The binder, an antibody Fv, covers a patch of strands and adjoining loops on a bacterial protein containing the N-terminal domain of the thiol:disulfide interchange protein DsbD. This surface mixes exposed hydrophobic side chains with acidic and basic ones.

Target sequence: MGRALALLAGCLLLSPTANADLADLLGDRPTILSPQQAFAPQLVAGADGRLQVQFRIAPGHYLYRDRLQLTDATGAPLQAELPPGDVYDDPEFGRVAVLRGDQNIHLPVPARPGAAIGLRYQGCAQDRLCYAPVSVQLQLPE

Starting Fv: VH: QITLKESGPTLVKPTQTLTLTCTFSGFSLSTTPFRVSWIRQPPGKALEWLALIYWSGDKFNNPSLKSRLTVTKDTSKNQVVLTMTNMDPVDTATYYCARAFFDGSFAYWGQGTLVTVSS VL: DIQMTQSPSSLSTSVGDRVTITCRASQGIYENLAWYQQKPGKAPKLLIYEASSLESGVASRFSGSGSGTDFTFTISSLQPEDVATYFCQQIDWSSSTFGQGTKLEIK

The predicted pose of the binder on its target:
Amino acid sequence: MGRALALLAGCLLLSPTANADLADLLGDRPTILSPQQAFAPQLVAGADGRLQVQFRIAPGHYLYRDRLQLTDATGAPLQAELPPGDVYDDPEFGRVAVLRGDQNIHLPVPARPGAAIGLRYQGCAQDRLCYAPVSVQLQLPE
Amino acid sequence: QITLKESGPTLVKPTQTLTLTCTFSGFSLSTTPFRVSWIRQPPGKALEWLALIYWSGDKFNNPSLKSRLTVTKDTSKNQVVLTMTNMDPVDTATYYCARAFFDGSFAYWGQGTLVTVSS
Amino acid sequence: DIQMTQSPSSLSTSVGDRVTITCRASQGIYENLAWYQQKPGKAPKLLIYEASSLESGVASRFSGSGSGTDFTFTISSLQPEDVATYFCQQIDWSSSTFGQGTKLEIK
């Protein structure tokens, strides 16, 4: 279907291109989400009384599992049990574990009012671009 | 070793269109993901980021220059191309191409090419 | 669009002195900042990435620190070959902004 438009033009001065290039020529590529929209991290209290970081990872996006960094209120590293993720052949890092969709990261920290943690994360819009790392402080309501 | 070289005219008249080409050696644009920017520097002044192109073909321009800039890739020639319309004497600068690391910092720069815009 | 304010604009000091250059971003940029050295007639050279990470092959007298909006670049003991202009760079996935530069000279 996309090749028919180029062939109907009748004068082929252009190199054939991949599907992404055709979509670009037609101007119909989706707007790229910001990292905050794409990954939407939140800090919540789990049913076990401990903190969780929730990610709502938009379709077509993924996080690098092993580039997640979590810190306590003093800046010291927190050891979280990360979901295993899936192996993906990433354009930047080759075969790495990635997280997709809704994810909950359990922390060994009591979920007290006003509890805060530091989070650094990095991910990509698949087949589009990779974002720079984001560092944020997440806090439960007082 | 990865090298980048800028090529194109060194003298351009006001209102003309500038086309600059960045050619890569030691690195294949057709087989390796890349992020390439164009940056300029007027004599004695600060660096100004112009445009960015990803291996996907996604591209972004400095909003202060808006539609004057077009950046494209030609991976079969191992090249990235900048086109800048309606040149003015204030656009006189050294123009660089640069390749970013995964974090967006530029570890690889071309030598730069001085473009003078004059009647 | 993010503004980068670099200071000082110029600095003259002696070999062996500690040099400090600062950059301030108009809004939070996390650690997405790099520092470059540029000598006359040459392209910039990356020294520091992600605010504090030393690029491979760069001398250990160079360092960076900070996060959010306030960033500092330090030369612990100035050497004659460090005479140059230094730039910070804010990095984003769709754009970038450079500081105006700091010209470093030796007295």

Nothing here comes from a binding measurement: every structure and effect is a prediction. Numbering is sequential along each chain, with binder residues marked VH or VL and unmarked residues belonging to the target. Each step is compared with its parent, the best design so far.

## Step 1: VH 54, VL 50 and VL 93

VH changes from Y to V at position 54, and VL from E to Y at position 50 and W to I at position 93. Predicted affinity decreases sharply.

In the parent, VH Y54 rests against L129, VL E50 forms a salt bridge with R120, and VL W93 in CDR-L3 spans I32, S34, P35, L129 and Y131. Shrinking both aromatics and removing the charge could each hurt, but the variant has no reliable pose and the effects cannot be separated. The parent stays.

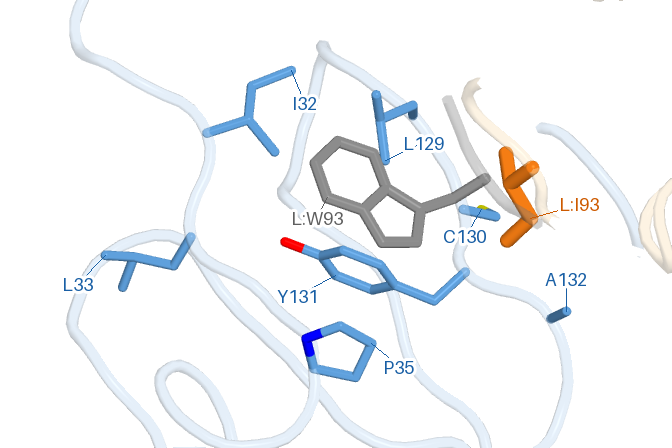
VL W to I at position 93, overlaid on the parent's pose, with the old side chain gray, the new one orange and target residues including I32, L129 and Y131 blue. In every panel, a dashed line is a polar contact in that particular model; the description keeps to bonds found in a majority of the models.

## Step 2: VH 33, VH 54 and VL 50

This step combines VH P to K at position 33, VH Y to N at position 54 and VL E to V at position 50. The set is predicted to be severely damaging and is dropped.

VH P33 in CDR-H1 originally lies against P91, so that contact is at stake along with the L129 packing and R120 salt bridge. No dependable model shows what the replacements do, and none can be blamed individually.

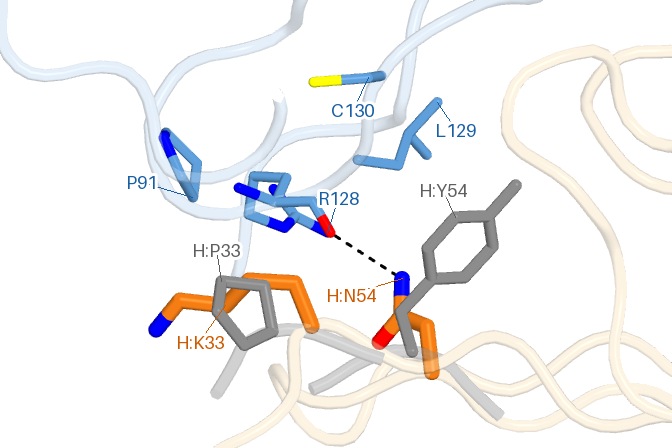
VH Y to N at position 54 and P to K at position 33, with target P91, R128, L129 and C130.

## Step 3: VL 31

E to Q at position 31 of VL, in CDR-L1, is predicted to be tolerated, with no real gain.

Glutamine keeps the hydrogen bond to S135 but loses the salt bridge to R120. Elsewhere, VH R35 gains a hydrogen bond to the C130 backbone. Either the charge matters little or its loss is offset, and the parent is retained.

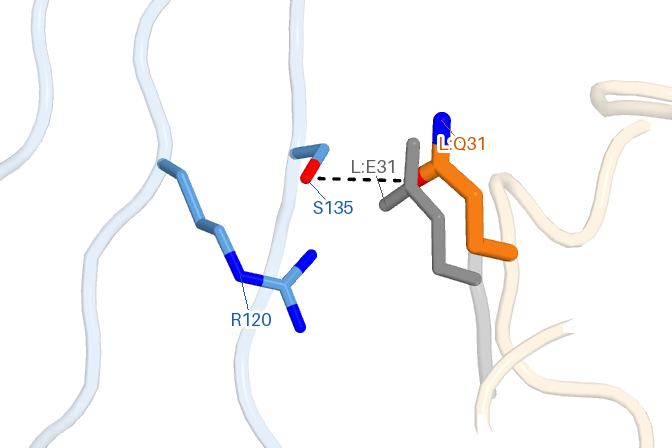
VL E to Q at position 31, beside target R120 and S135.

## Step 4: VL 31

With VL E to S at position 31, predicted affinity is essentially unchanged.

The short serine holds neither R120 nor S135 consistently. Together with the glutamine result, this suggests that the position contributes little, perhaps because VL E50 already pairs with R120. Glutamate stays.

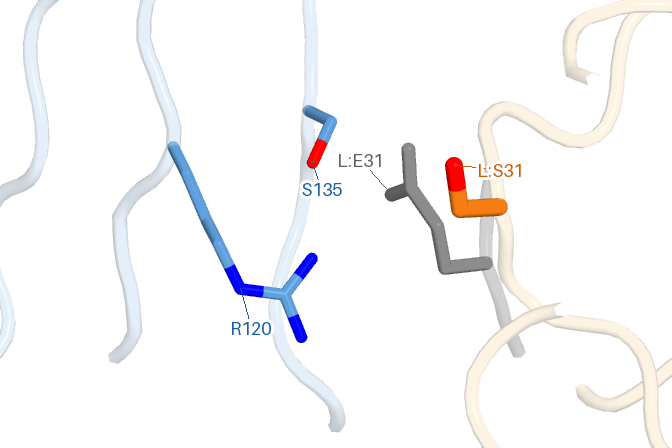
VL E to S at position 31, beside target R120 and S135.

## Step 5: VH 56

Mutating S to W at position 56 of VH causes a large decrease in predicted affinity.

This CDR-H2 serine sits against R128 and hydrogen bonds to its backbone. Such a close approach probably leaves no room for an indole ring, although the variant's pose is too uncertain to confirm a clash. Serine is kept.

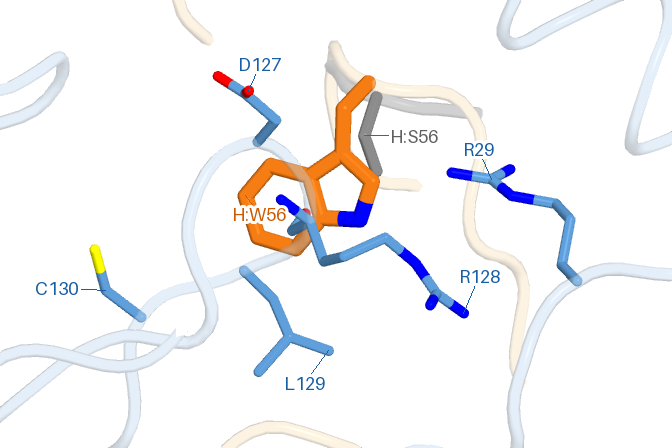
VH S to W at position 56, superimposed on the parent's pose near target R29, D127 and R128.

## Step 6: VL 93

On its own, VL W to L at position 93 is predicted to be highly damaging.

The tryptophan links the target's I32 to P35 stretch with L129 and Y131. Leucine is also hydrophobic, yet the variant cannot be placed convincingly, so the broad, flat ring seems to be what matters. The mutation is discarded.

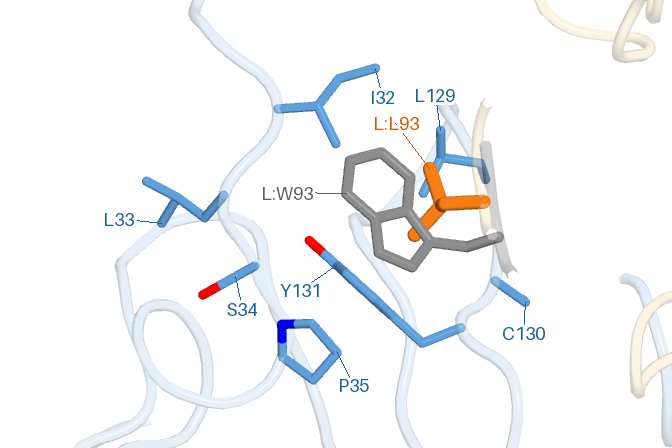
VL W to L at position 93, among target I32, P35, L129 and Y131.

## Step 7: VH 58

In CDR-H2, VH goes from D to W at position 58. Predicted affinity decreases steeply.

Aspartate forms salt bridges with R29 and R128. Tryptophan still touches R128 and adds packing against P30 and I32, but offers no negative charge. Beside these arginines, extra hydrophobic contact appears to be a poor trade for charge pairing, and aspartate remains.

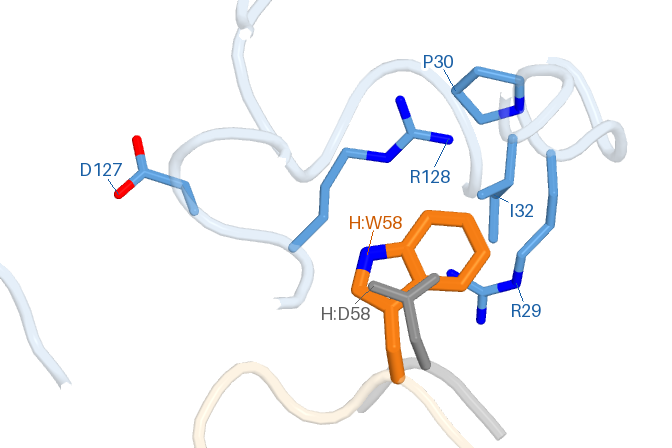
VH D to W at position 58, with target R29, P30, I32 and R128.

## Step 8: VL 53

VL S to N at position 53 leaves predicted affinity about where it was.

Neither side chain at this CDR-L2 position makes a lasting contact with the target, which fits a neutral exchange of small polar residues. The parent is unchanged.

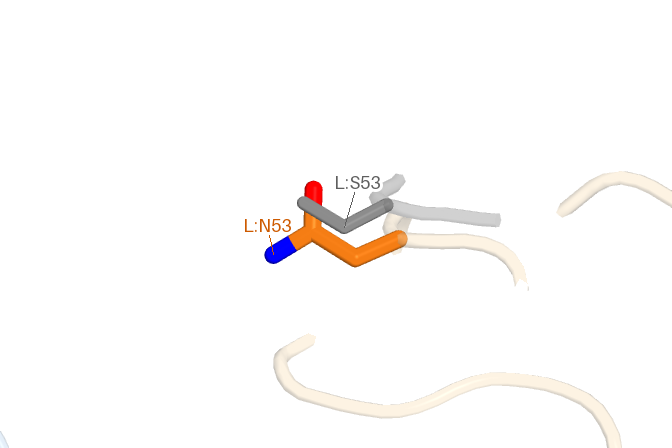
VL S to N at position 53, with no target residue near enough to show.

## Step 9: VH 33, VH 102 and VL 32

VH takes P to R at position 33 and F to W at position 102, while VL takes N to D at position 32. The combination is predicted to be advantageous and becomes the parent.

VH R33 keeps the proline's contact with P91 and reaches further, forming a salt bridge with D90, hydrogen bonding to Y62 and Y88, and touching C130. In CDR-H3, VH W102 retains F93, extends to P133 and makes a backbone hydrogen bond to Q122. VL D32 gives up the asparagine's hydrogen bond to the P133 backbone and only grazes P133 and R120.

Elsewhere, VH W55 picks up R128 and VH D58 picks up I32, while VL Y30 loses V134 and VL E31 loses its R120 salt bridge. The new VH contacts plausibly explain the gain, but no mutation is tested alone.

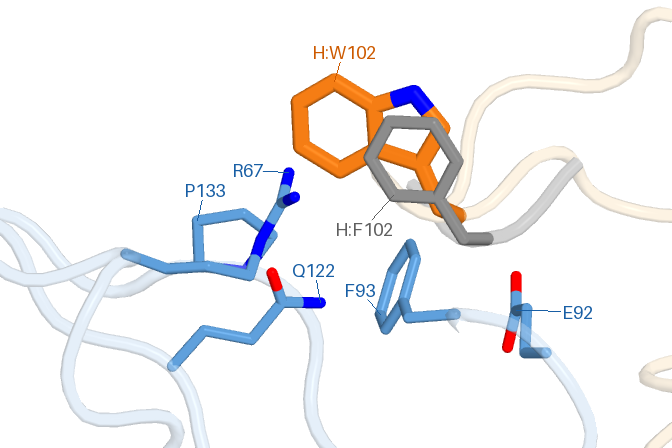
VH F to W at position 102, near target F93, Q122 and P133.

## Step 10: VH 33, VH 56 and VL 93

The mutations are VH R to H at position 33, VH S to K at position 56 and VL W to Y at position 93. A large decrease in predicted affinity follows, so none is kept.

Without a trustworthy pose, the reasons are inferred. Histidine may fall short of D90, lysine puts bulk and positive charge where serine hydrogen bonds with R29 and R128, and tyrosine offers less surface to the patch around P35 and Y131.

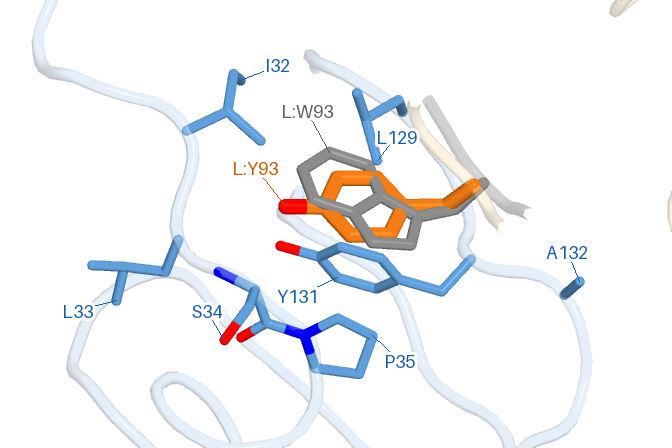
VL W to Y at position 93, with target I32, P35, L129 and Y131.

## Step 11: VL 93

VL W to L at position 93, now made in the current parent, is again predicted to be severely damaging.

Here the tryptophan also touches L33, and the leucine variant once more lacks a well-defined pose. The contacts gained in step 9 apparently cannot make up for the ring, which stays.

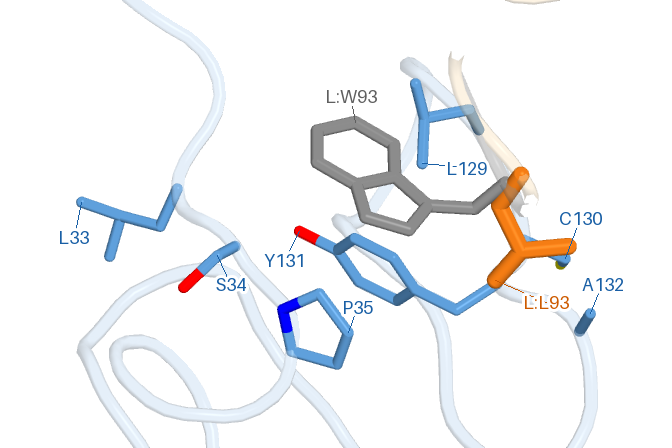
VL W to L at position 93, overlaid on the parent's pose beside target L33, P35, L129 and Y131.

## Step 12: VL 95

With S to F at position 95 of VL, predicted affinity increases, and the mutation is carried forward.

Neither residue at this CDR-L3 position engages the target steadily. The model even loses the VH W102 hydrogen bond to Q122 and the VL W93 contact with L33, so the contacts do not explain the gain. Support for the loop's shape is one untested possibility.

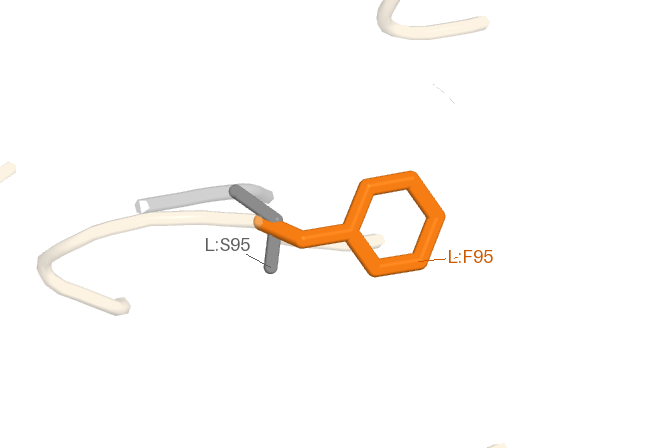
VL S to F at position 95, with no target residue close enough to draw.

## Step 13: VH 58, VL 30 and VL 93

VH D to E at position 58 comes with VL Y to D at position 30 and VL W to S at position 93. Together they are predicted to be very damaging, and the parent stands.

Glutamate lengthens the side chain that pairs with R29 and R128, aspartate replaces a ring lying on S135 and V136, and serine removes the indole. Given the leucine results, that last loss might suffice, but the variant's placement is uncertain and the other mutations may contribute.

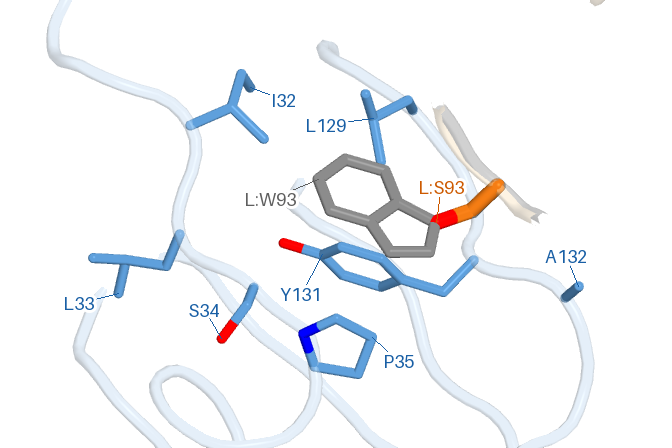
VL W to S at position 93, superimposed on the parent's pose near target I32, P35, L129 and Y131.

## Step 14: VH 59

K to F at position 59 of VH is predicted to be advantageous and is kept.

The CDR-H2 lysine only brushes D24, and phenylalanine has no persistent target contact. Elsewhere, VH W102 regains its hydrogen bond to Q122, and VL E31 settles against R120 and restores that salt bridge. VH S56 loses its backbone hydrogen bond to R29, and VH D58 its packing against R128. The benefit is probably indirect, with no clear mechanism.

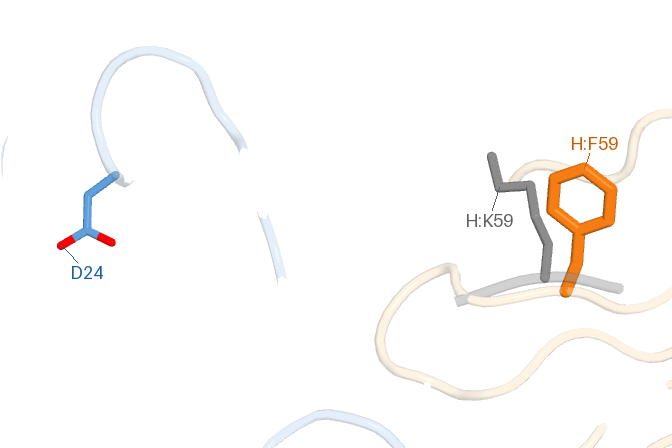
VH K to F at position 59, with target D24.

## The resulting design

The best design overall is: VH: QITLKESGPTLVKPTQTLTLTCTFSGFSLSTTRFRVSWIRQPPGKALEWLALIYWSGDFFNNPSLKSRLTVTKDTSKNQVVLTMTNMDPVDTATYYCARAFWDGSFAYWGQGTLVTVSS VL: DIQMTQSPSSLSTSVGDRVTITCRASQGIYEDLAWYQQKPGKAPKLLIYEASSLESGVASRFSGSGSGTDFTFTISSLQPEDVATYFCQQIDWSFSTFGQGTKLEIK

It carries VH R33, F59 and W102 with VL D32 and F95. Its predicted affinity is far higher than that of the starting Fv, and its interface is modelled with confidence.

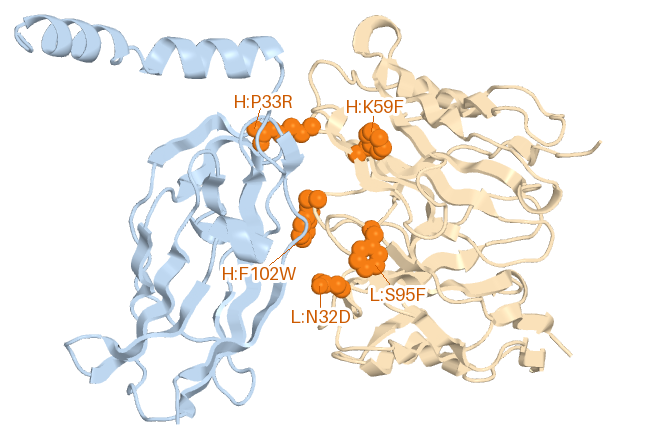
The whole final complex, with the target pale blue, the binder pale orange and side chains that differ from the start as orange spheres.

The predictions most clearly favor tryptophan at VL 93 across I32, P35, L129 and Y131, a small polar residue at VH 56 against the R128 backbone, and an acid at VH 58 beside the R128 side chain. VH Y54, W55 and F60 supply aromatic packing around L129, though none is tested alone.

As a set, the predictions also favor arginine at VH 33 reaching D90, tryptophan at VH 102 over F93 and P133, and aspartate at VL 32. In the final model, VH R35 pairs with E92, while VL E31, D32 and E50 pair with R120, although VL 31 tolerates neutral polar residues in the starting design. Phenylalanines at VL 95 and VH 59 are favored without steady target contact. The changes to avoid are shrinking VL 93, crowding VH 56 and trading the charge at VH 58 for hydrophobic bulk.